The target is the surface-adhesin E family protein from Noviherbaspirillum humi, possibly a single domain of it.

Target sequence: MKKALLPNEKLLLIAVFATAPAWASWTQVATHDAADVYVDLATVESVGNSKQLWMLANFKERGQGGELSLRSHIEIDCSQHATRQLKGFGHDEAMGKGQMMFSVFKPGDWKEIEGTTGDAVMKVVCSS

Starting binder, a 64-residue minibinder and the first baseline: DVKIDLVFLYFMIQWILEAIAEQYAEAAEKKKKDPNDEDSKILKKLLAFYLSLQKILYKIFKKD

Here is the predicted structure of the unmutated complex.
Amino acid sequence: MKKALLPNEKLLLIAVFATAPAWASWTQVATHDAADVYVDLATVESVGNSKQLWMLANFKERGQGGELSLRSHIEIDCSQHATRQLKGFGHDEAMGKGQMMFSVFKPGDWKEIEGTTGDAVMKVVCSS
Amino acid sequence: DVKIDLVFLYFMIQWILEAIAEQYAEAAEKKKKDPNDEDSKILKKLLAFYLSLQKILYKIFKKD
Repeated sequence: MKKALLPNEKLLLIAVFATAPAWASWTQVATHDAADVYVDLATVESVGNSKQLWMLANFKERGQGGELSLRSHIEIDCSQHATRQLKGFGHDEAMGKGQMMFSVFKPGDWKEIEGTTGDAVMKVVCSS
Repeated sequence: DVKIDLVFLYFMIQWILEAIAEQYAEAAEKKKKDPNDEDSKILKKLLAFYLSLQKILYKIFKKD
């Protein structure tokens, strides 16, 4: 016996699509003996004259605070070629999983990106 | 290509370091009778870790 709630299931299907997974499409943008760095390009958002997105560092060795990964909400000023962290979270599993070990909510200072270092993230984010 | 954005790793470590150092200084100042409470111990561990990362990453961007 089928439920008769089906006549309007298009809205339900749309709602399912609207809850697209927050699993993120982490794209690796750096590797180092200490950590690998990722960006979630699906989180890029225009906020005023700036772009905001999430970045992540996976540590190769567990931090002394117990963290294996660091998620950072990043703001990029495309006109000034500058970036700052808005907030950061340390997690005890890789890829921002597990328990949150610490959090930082005070925005950091703006840092300018000079030369070609950091070019890939800036180019992708600022060209959209 | 993957090595291009090591500057963001360096900045992420620096931002965390700056925040931890500030929180640690504030905790010590406000609790002068500080009995080695849980917040101070955690902040010391975080400070040590991110300082060690900064030293490692500084080699990439060093002039000296």

Every gain, loss or absence of change reported here is a computed estimate, as are the structures; none has been measured.

The first candidate carries the edit D5F. Binder residue D5 sits in the N-terminal loop, where it packs against target V29, G118 and V121 and its side chain hydrogen-bonds to the backbone of V121. The model says D5F greatly weakens the interface with the target, so the baseline stands. F5 has no reliably placed pose, so its new contacts cannot be read. A likely reason is that phenylalanine cannot replace the hydrogen bond made by the aspartate side chain.

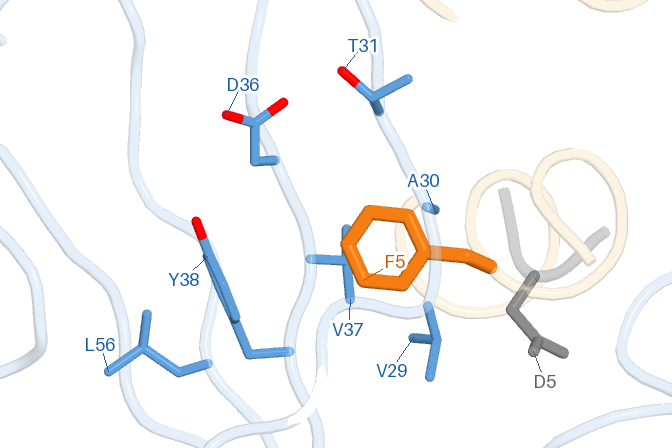
Close-up of D5F laid onto the earlier design's pose, with the old side chain gray, the new one orange and target residues V29, A30, T31, D36, V37, Y38 and L56 blue. Dashes in these pictures mark polar contacts in a single prediction; the text counts only contacts that most of the models share.

The next candidate tests I56Y, in helix 2 of the binder. I56 only grazes target H32. If you make I56Y in this binder, predicted binding to the target goes down, and the edit is dropped. Y56 itself gains contacts, packing against target H32, D33 and A34 and hydrogen-bonding to D33. Elsewhere, the backbone hydrogen bond between binder I4 and target G118 disappears, as does the packing of L6 on A30. These losses may outweigh the local gain.

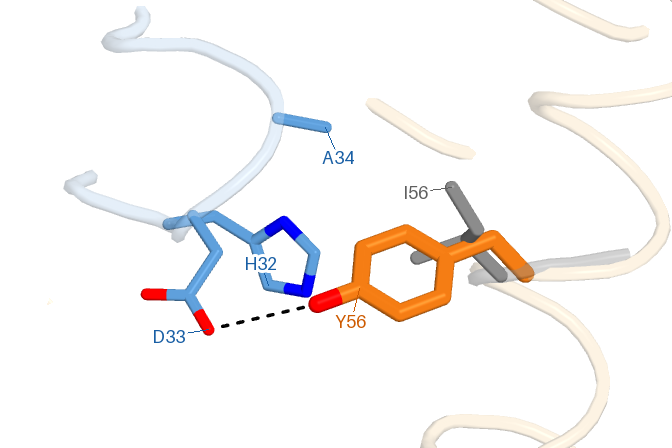
Close-up of I56Y with target residues H32, D33 and A34.

F11L changes a helix 1 residue whose ring packs on target T83 and K111. Relative to the baseline, F11L is likely neutral for binding the target, and it is not carried forward. L11 keeps K111, loses T83 and picks up I113. Binder V7 gains I113 and G118, while I4 loses its backbone hydrogen bond with G118, L6 loses A30 and F8 loses G118. Leucine is still hydrophobic, which may be enough here.

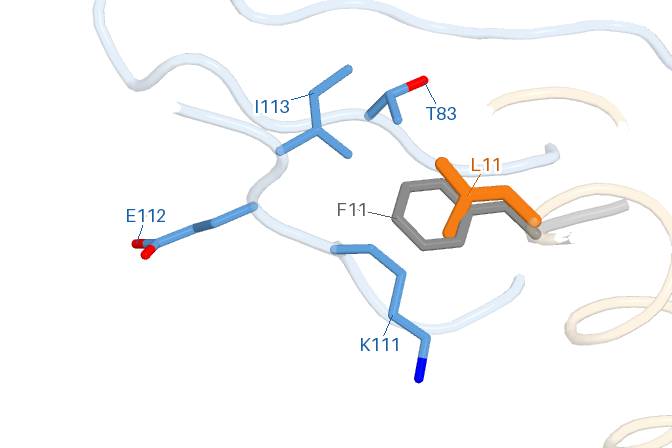
Close-up of F11L with target residues T83, K111, E112 and I113.

M12Q also falls in helix 1. M12 packs on target M55, L70 and S72. After M12Q, the binder is predicted to show a gain in affinity over the baseline, and it becomes the new baseline. Q12 still packs on M55 and L70, adds Q85 and hydrogen-bonds to S72. The pose shifts: binder W15 gains L86, F49 gains F102 and S52 gains G63, while the I4–G118 backbone hydrogen bond, I16's contact with V104 and K45's with Q64 are lost. The polar amide probably suits S72 and Q85 better than a thioether does.

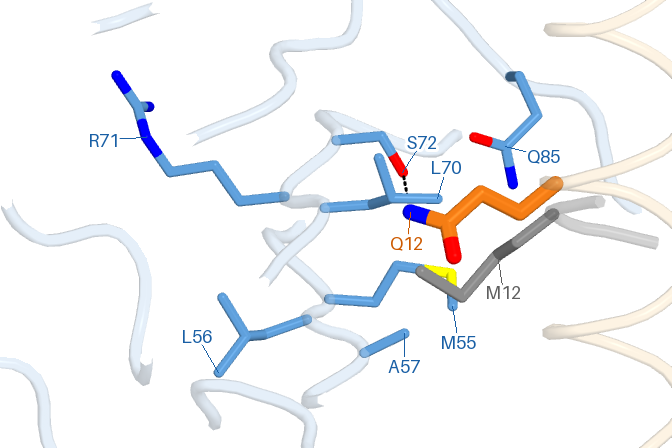
Close-up of M12Q with target residues M55, L56, A57, L70, R71, S72 and Q85.

L9W enlarges a helix 1 side chain that packs on target V37. Versus the baseline, L9W is predicted to bind much worse, and the baseline is kept. The model gives W9 no dependable position, so no replacement contacts can be described. Tryptophan is much bulkier than leucine, and the space beside V37 may not accommodate it.

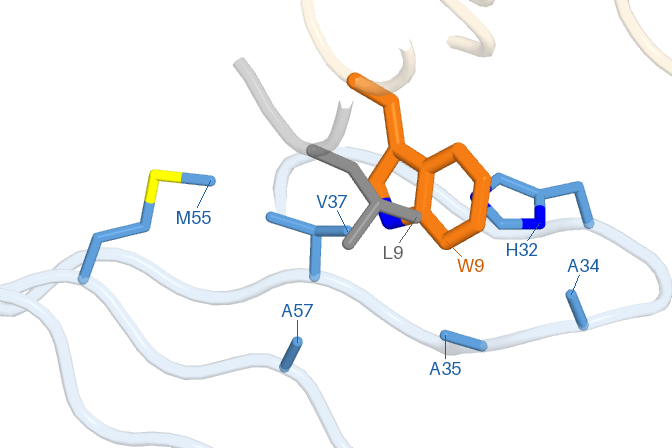
Close-up of L9W with target residues H32, A34, A35, V37, M55 and A57.

I4L is a conservative edit in the N-terminal loop, where I4 packs on target T117 and G118. With I4L assessed, the binder is predicted to perform like the baseline, which remains in place. L4 has only marginal contact with the same two residues, while neighboring D5 gains a side-chain hydrogen bond to the backbone of target V121. That bond may offset the looser packing.

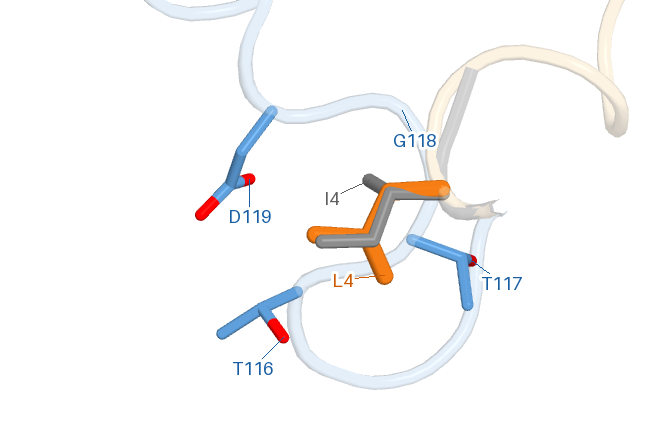
Close-up of I4L with target residues T116, T117, G118 and D119.

V2P alters the start of the same loop, where V2 makes slight contact with target A30 and T31. The model says V2P greatly weakens the interface with the target, and the edit is not kept. P2 has no lasting contact, and the pose shifts. Binder L9 gains A35, F11 gains E112 and W15 gains T83, but Q12 loses Q85 and W15 loses L86 and K87. Proline's rigidity may disturb the loop, since the small contact lost at V2 hardly accounts for so large a drop.

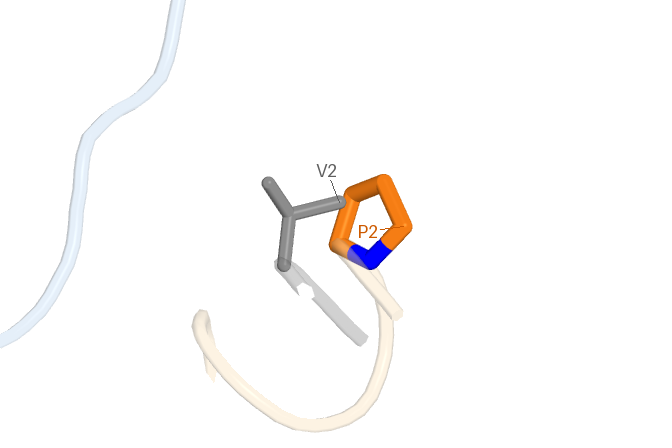
Close-up of V2P, with the old binder laid onto the new pose and no target residue near enough to be drawn.

V7A trims a side chain at the start of helix 1 that has only light contact with target G118. If you make V7A in this binder, predicted binding to the target goes down, and the baseline is unchanged. A7 actually packs on target T117, so the listed contacts do not explain the decline. The smaller side chain may simply fill less space.

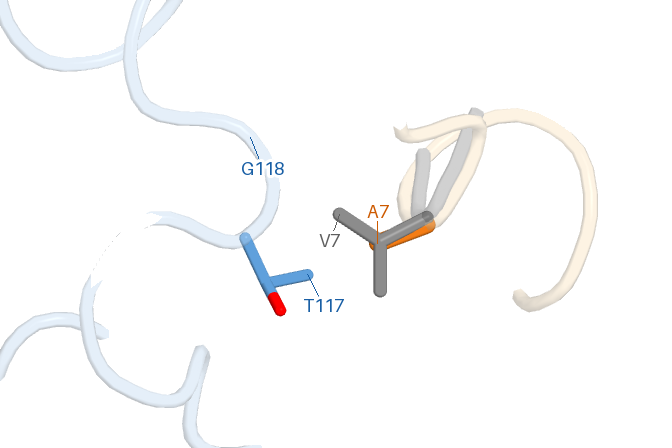
Close-up of V7A with target residues T117 and G118.

V2K returns to the loop position that lightly touches target A30 and T31, now with a long, charged side chain. Relative to the baseline, V2K is likely detrimental to binding the target, and it is set aside. K2 makes no stable contact with the target. Lysine's charge gains nothing beside an alanine, which may be part of the reason.

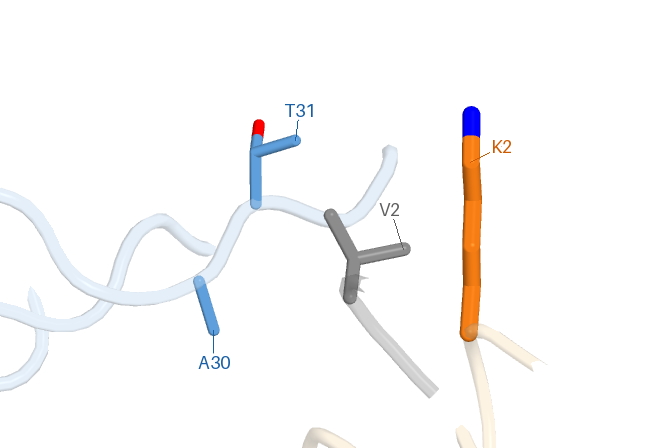
Close-up of V2K with target residues A30 and T31.

K59N shortens a helix 2 side chain that packs on target A34 and removes its charge. After K59N, the binder is predicted to show parity in affinity with the baseline, which carries on unchanged. N59 makes only faint contact with target H32 and A34. The packing lost is modest, which fits the flat result.

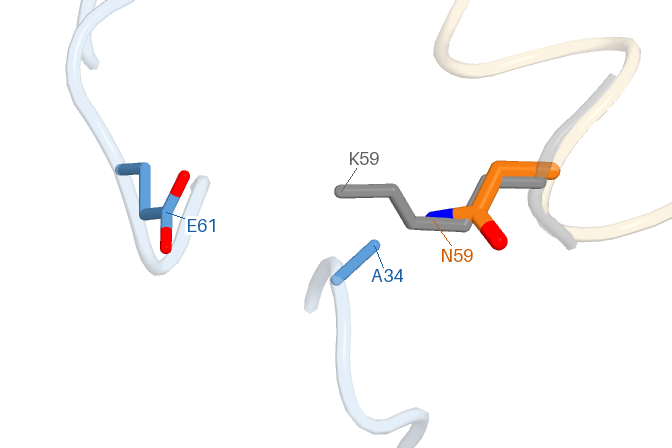
Close-up of K59N with target residues A34 and E61.

F8R replaces a helix 1 phenylalanine that packs on target M55, I74, I76, T83, I113 and V121. Versus the baseline, F8R is predicted to bind much worse, and it is rejected. R8 keeps none of these contacts in a lasting way, and the binder settles into a different pose. A charged side chain is probably a poor substitute in so hydrophobic a setting.

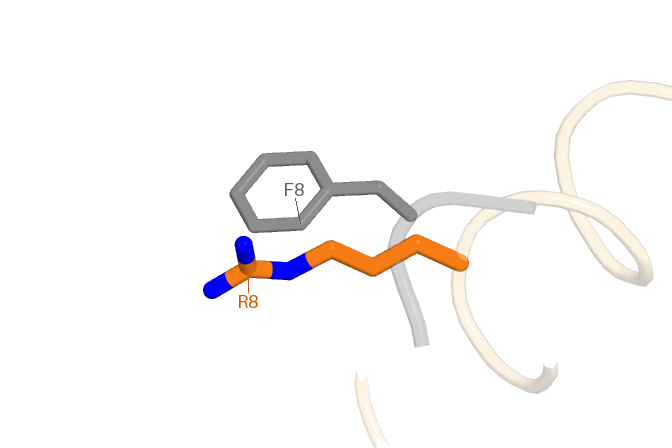
Close-up of F8R, with the old binder laid onto the new pose and no target residue near enough to be drawn.

L51Y adds an aromatic ring in helix 2, where L51 just reaches target Q64. With L51Y assessed, the binder is predicted to perform like the baseline, and the baseline stays. Y51 meets Q64 just as lightly. With so little contact before or after, the side chain here probably matters little.

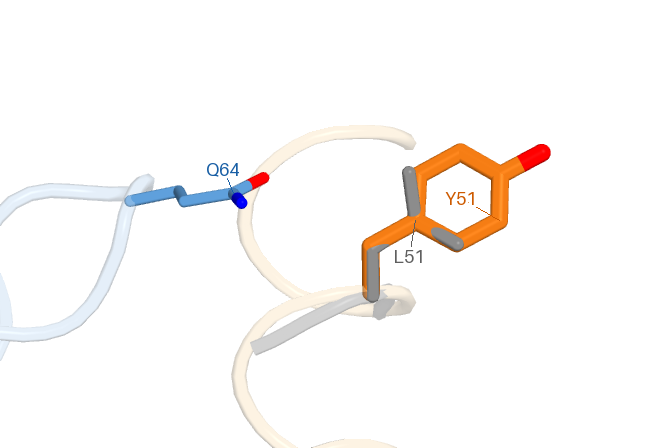
Close-up of L51Y with target residue Q64.

D5S revisits the loop aspartate, which in the current baseline packs on target V29. The model says D5S greatly weakens the interface with the target, and the edit is discarded. S5 holds no steady contact, and the binder adopts a different pose. Serine is polar but shorter and uncharged, so polarity alone may not be enough at this position.

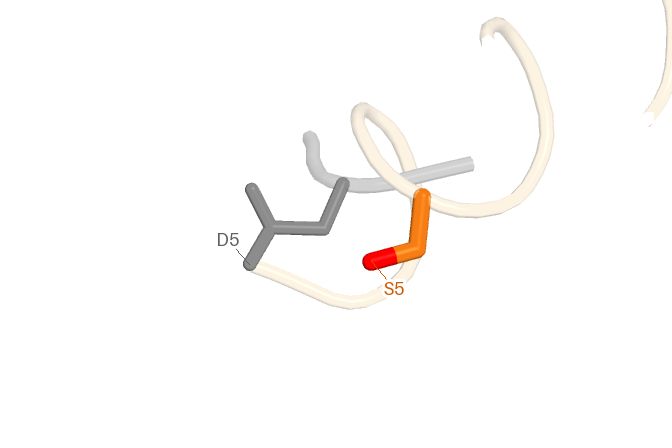
Close-up of D5S, with the old binder laid onto the new pose and no target residue near enough to be drawn.

D5G removes that side chain altogether, and with it the packing on target V29. If you make D5G in this binder, predicted binding to the target goes down steeply, so the baseline holds. G5 has no settled contact, and the pose again differs. Glycine offers neither charge nor a side chain to pack, and its flexibility may also loosen the loop.

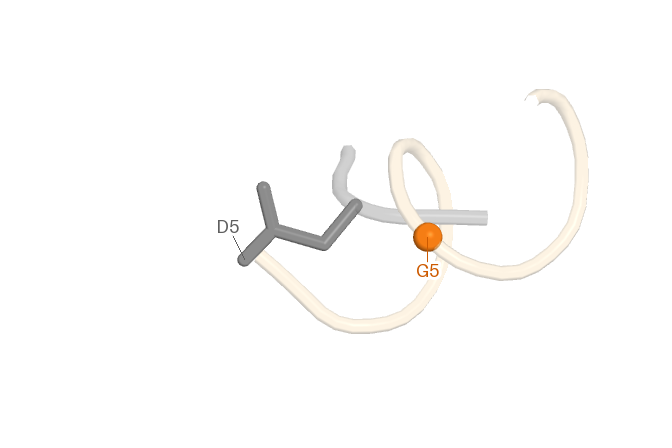
Close-up of D5G, with the old binder laid onto the new pose and no target residue near enough to be drawn.

F11N puts a small polar residue at the helix 1 position that packs on target T83 and K111. Relative to the baseline, F11N is likely neutral for binding the target, and it is not adopted. N11 keeps the K111 contact and loses T83, while binder F8 loses I76. The position may not depend on an aromatic ring.

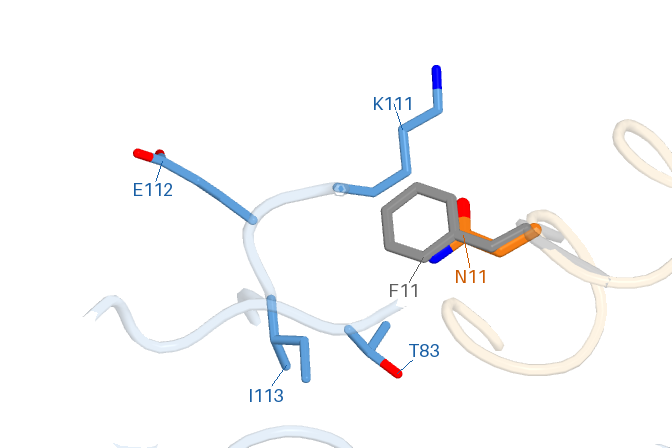
Close-up of F11N with target residues T83, K111, E112 and I113.

F49K exchanges a helix 2 ring, packed on target E67 and F102, for a charged chain. After F49K, the binder is predicted to show a loss in affinity relative to the baseline, which is retained. K49 still packs on F102, and its side chain hydrogen-bonds to the backbone of G65, but its contact with E67 is gone. Binder Q12 also loses Q85, and S52 loses its hydrogen bond to E67. The new bond probably does not make up for the lost packing.

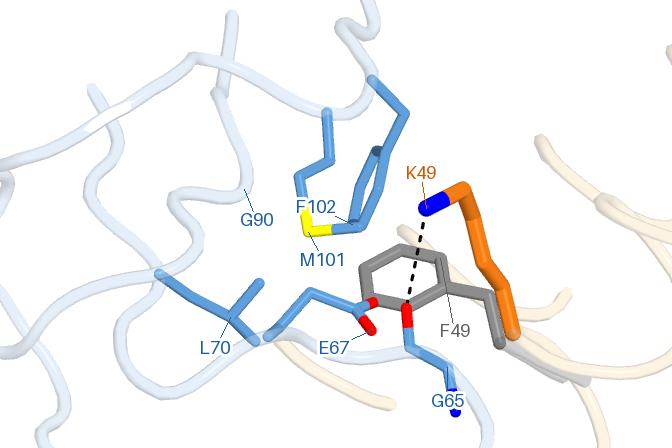
Close-up of F49K with target residues G65, E67, L70, G90, M101 and F102.

L46Y introduces a ring in helix 2, where L46 has no steady target contact in the baseline. Versus the baseline, L46Y is predicted to bind equally well, and it is not taken up. Y46 packs on target G65, E67 and F102, and its side chain hydrogen-bonds to the backbone of M101. Binder I4 regains its backbone hydrogen bond with G118, I16 regains V104 and K45 regains Q64, but Q12 loses Q85, W15 loses L86 and F49 loses F102. Gains and losses may roughly cancel.

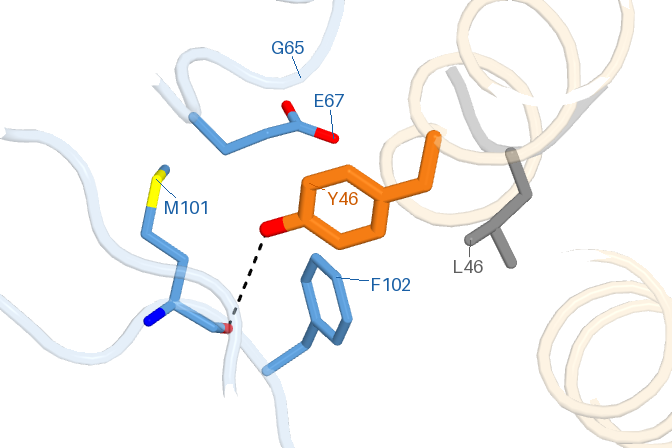
Close-up of L46Y, with the old binder laid onto the new pose and target residues G65, E67, M101 and F102.

K45F replaces a helix 2 lysine that makes only slight contact with target M101. With K45F assessed, the binder is predicted to outperform the baseline, and the edit is carried forward alongside M12Q. F45 packs on target G65, M101 and F102. An aromatic, uncharged side chain probably suits M101 and F102 better than lysine does.

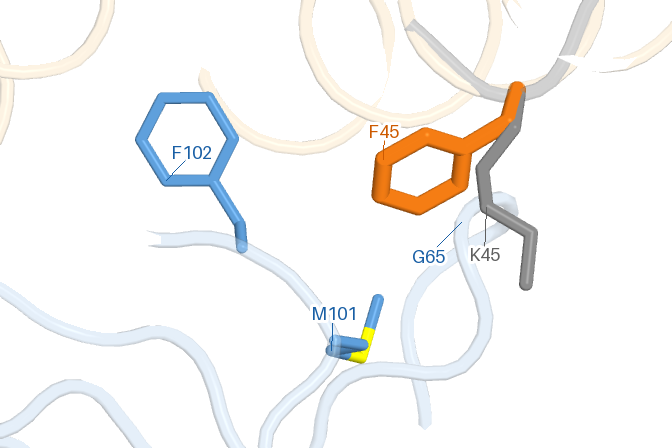
Close-up of K45F with target residues G65, M101 and F102.

L53F enlarges a helix 2 side chain that packs on target F59. The model says L53F greatly weakens the interface with the target, and the baseline is left as it was. F53 keeps F59 and adds E67 and F102, yet binder D5 loses G118, W15 loses L86 and I20 loses F102. The larger ring may be accommodated only at the expense of packing elsewhere.

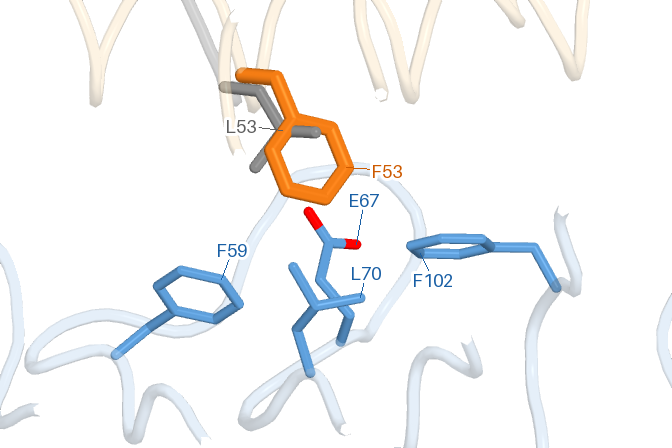
Close-up of L53F with target residues F59, E67, L70 and F102.

The best design overall is the starting binder with M12Q + K45F, predicted to bind better than the start: DVKIDLVFLYFQIQWILEAIAEQYAEAAEKKKKDPNDEDSKILKFLLAFYLSLQKILYKIFKKD

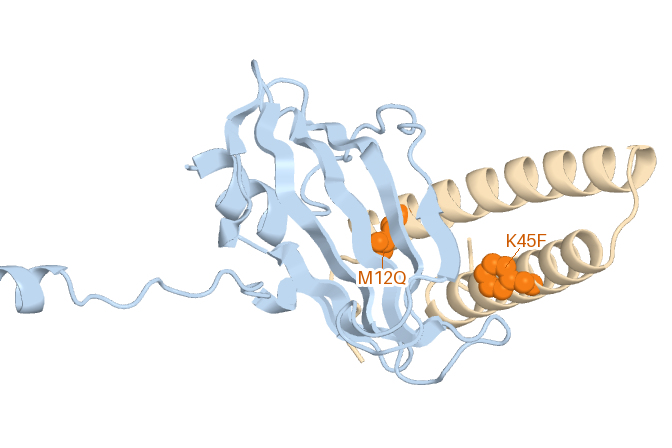
The whole final complex, with the target pale blue, the binder pale orange and the side chains that differ from the start, at positions 12 and 45, shown as orange spheres.

For this target, the predictions favor a binder whose two helices present hydrophobic side chains, with polar groups at a few chosen points. In helix 1, F8 is central: it packs among target M55, I74, I76 and I113, and arginine there is predicted to be very costly. L9, against V37, is best left as leucine rather than enlarged to tryptophan. Position 12 favors glutamine, which reaches S72 and Q85 while still packing on M55 and L70. Position 11 is tolerant, with leucine and asparagine both predicted to be neutral.

In helix 2, aromatic side chains at 45 and 49 suit the region around target F102, and lysine is predicted to be the weaker choice at both. More contact is not always better, however: L53F and I56Y each gain local contacts and are still predicted to lose affinity, so leucine and isoleucine are the safer choices there. Positions 46, 51 and 59 each tolerate the one substitution tried.

The N-terminal loop calls for restraint. D5 should stay aspartate, since phenylalanine, serine and glycine are all predicted to be much worse. V2 is best kept, with proline predicted to cost more than lysine, and V7 is preferred to alanine, although the contacts leave the reasons at both positions uncertain. I4 accepts leucine. Above all, the predictions advise against placing charge where F8 packs, adding bulk at L9 or L53, or replacing D5.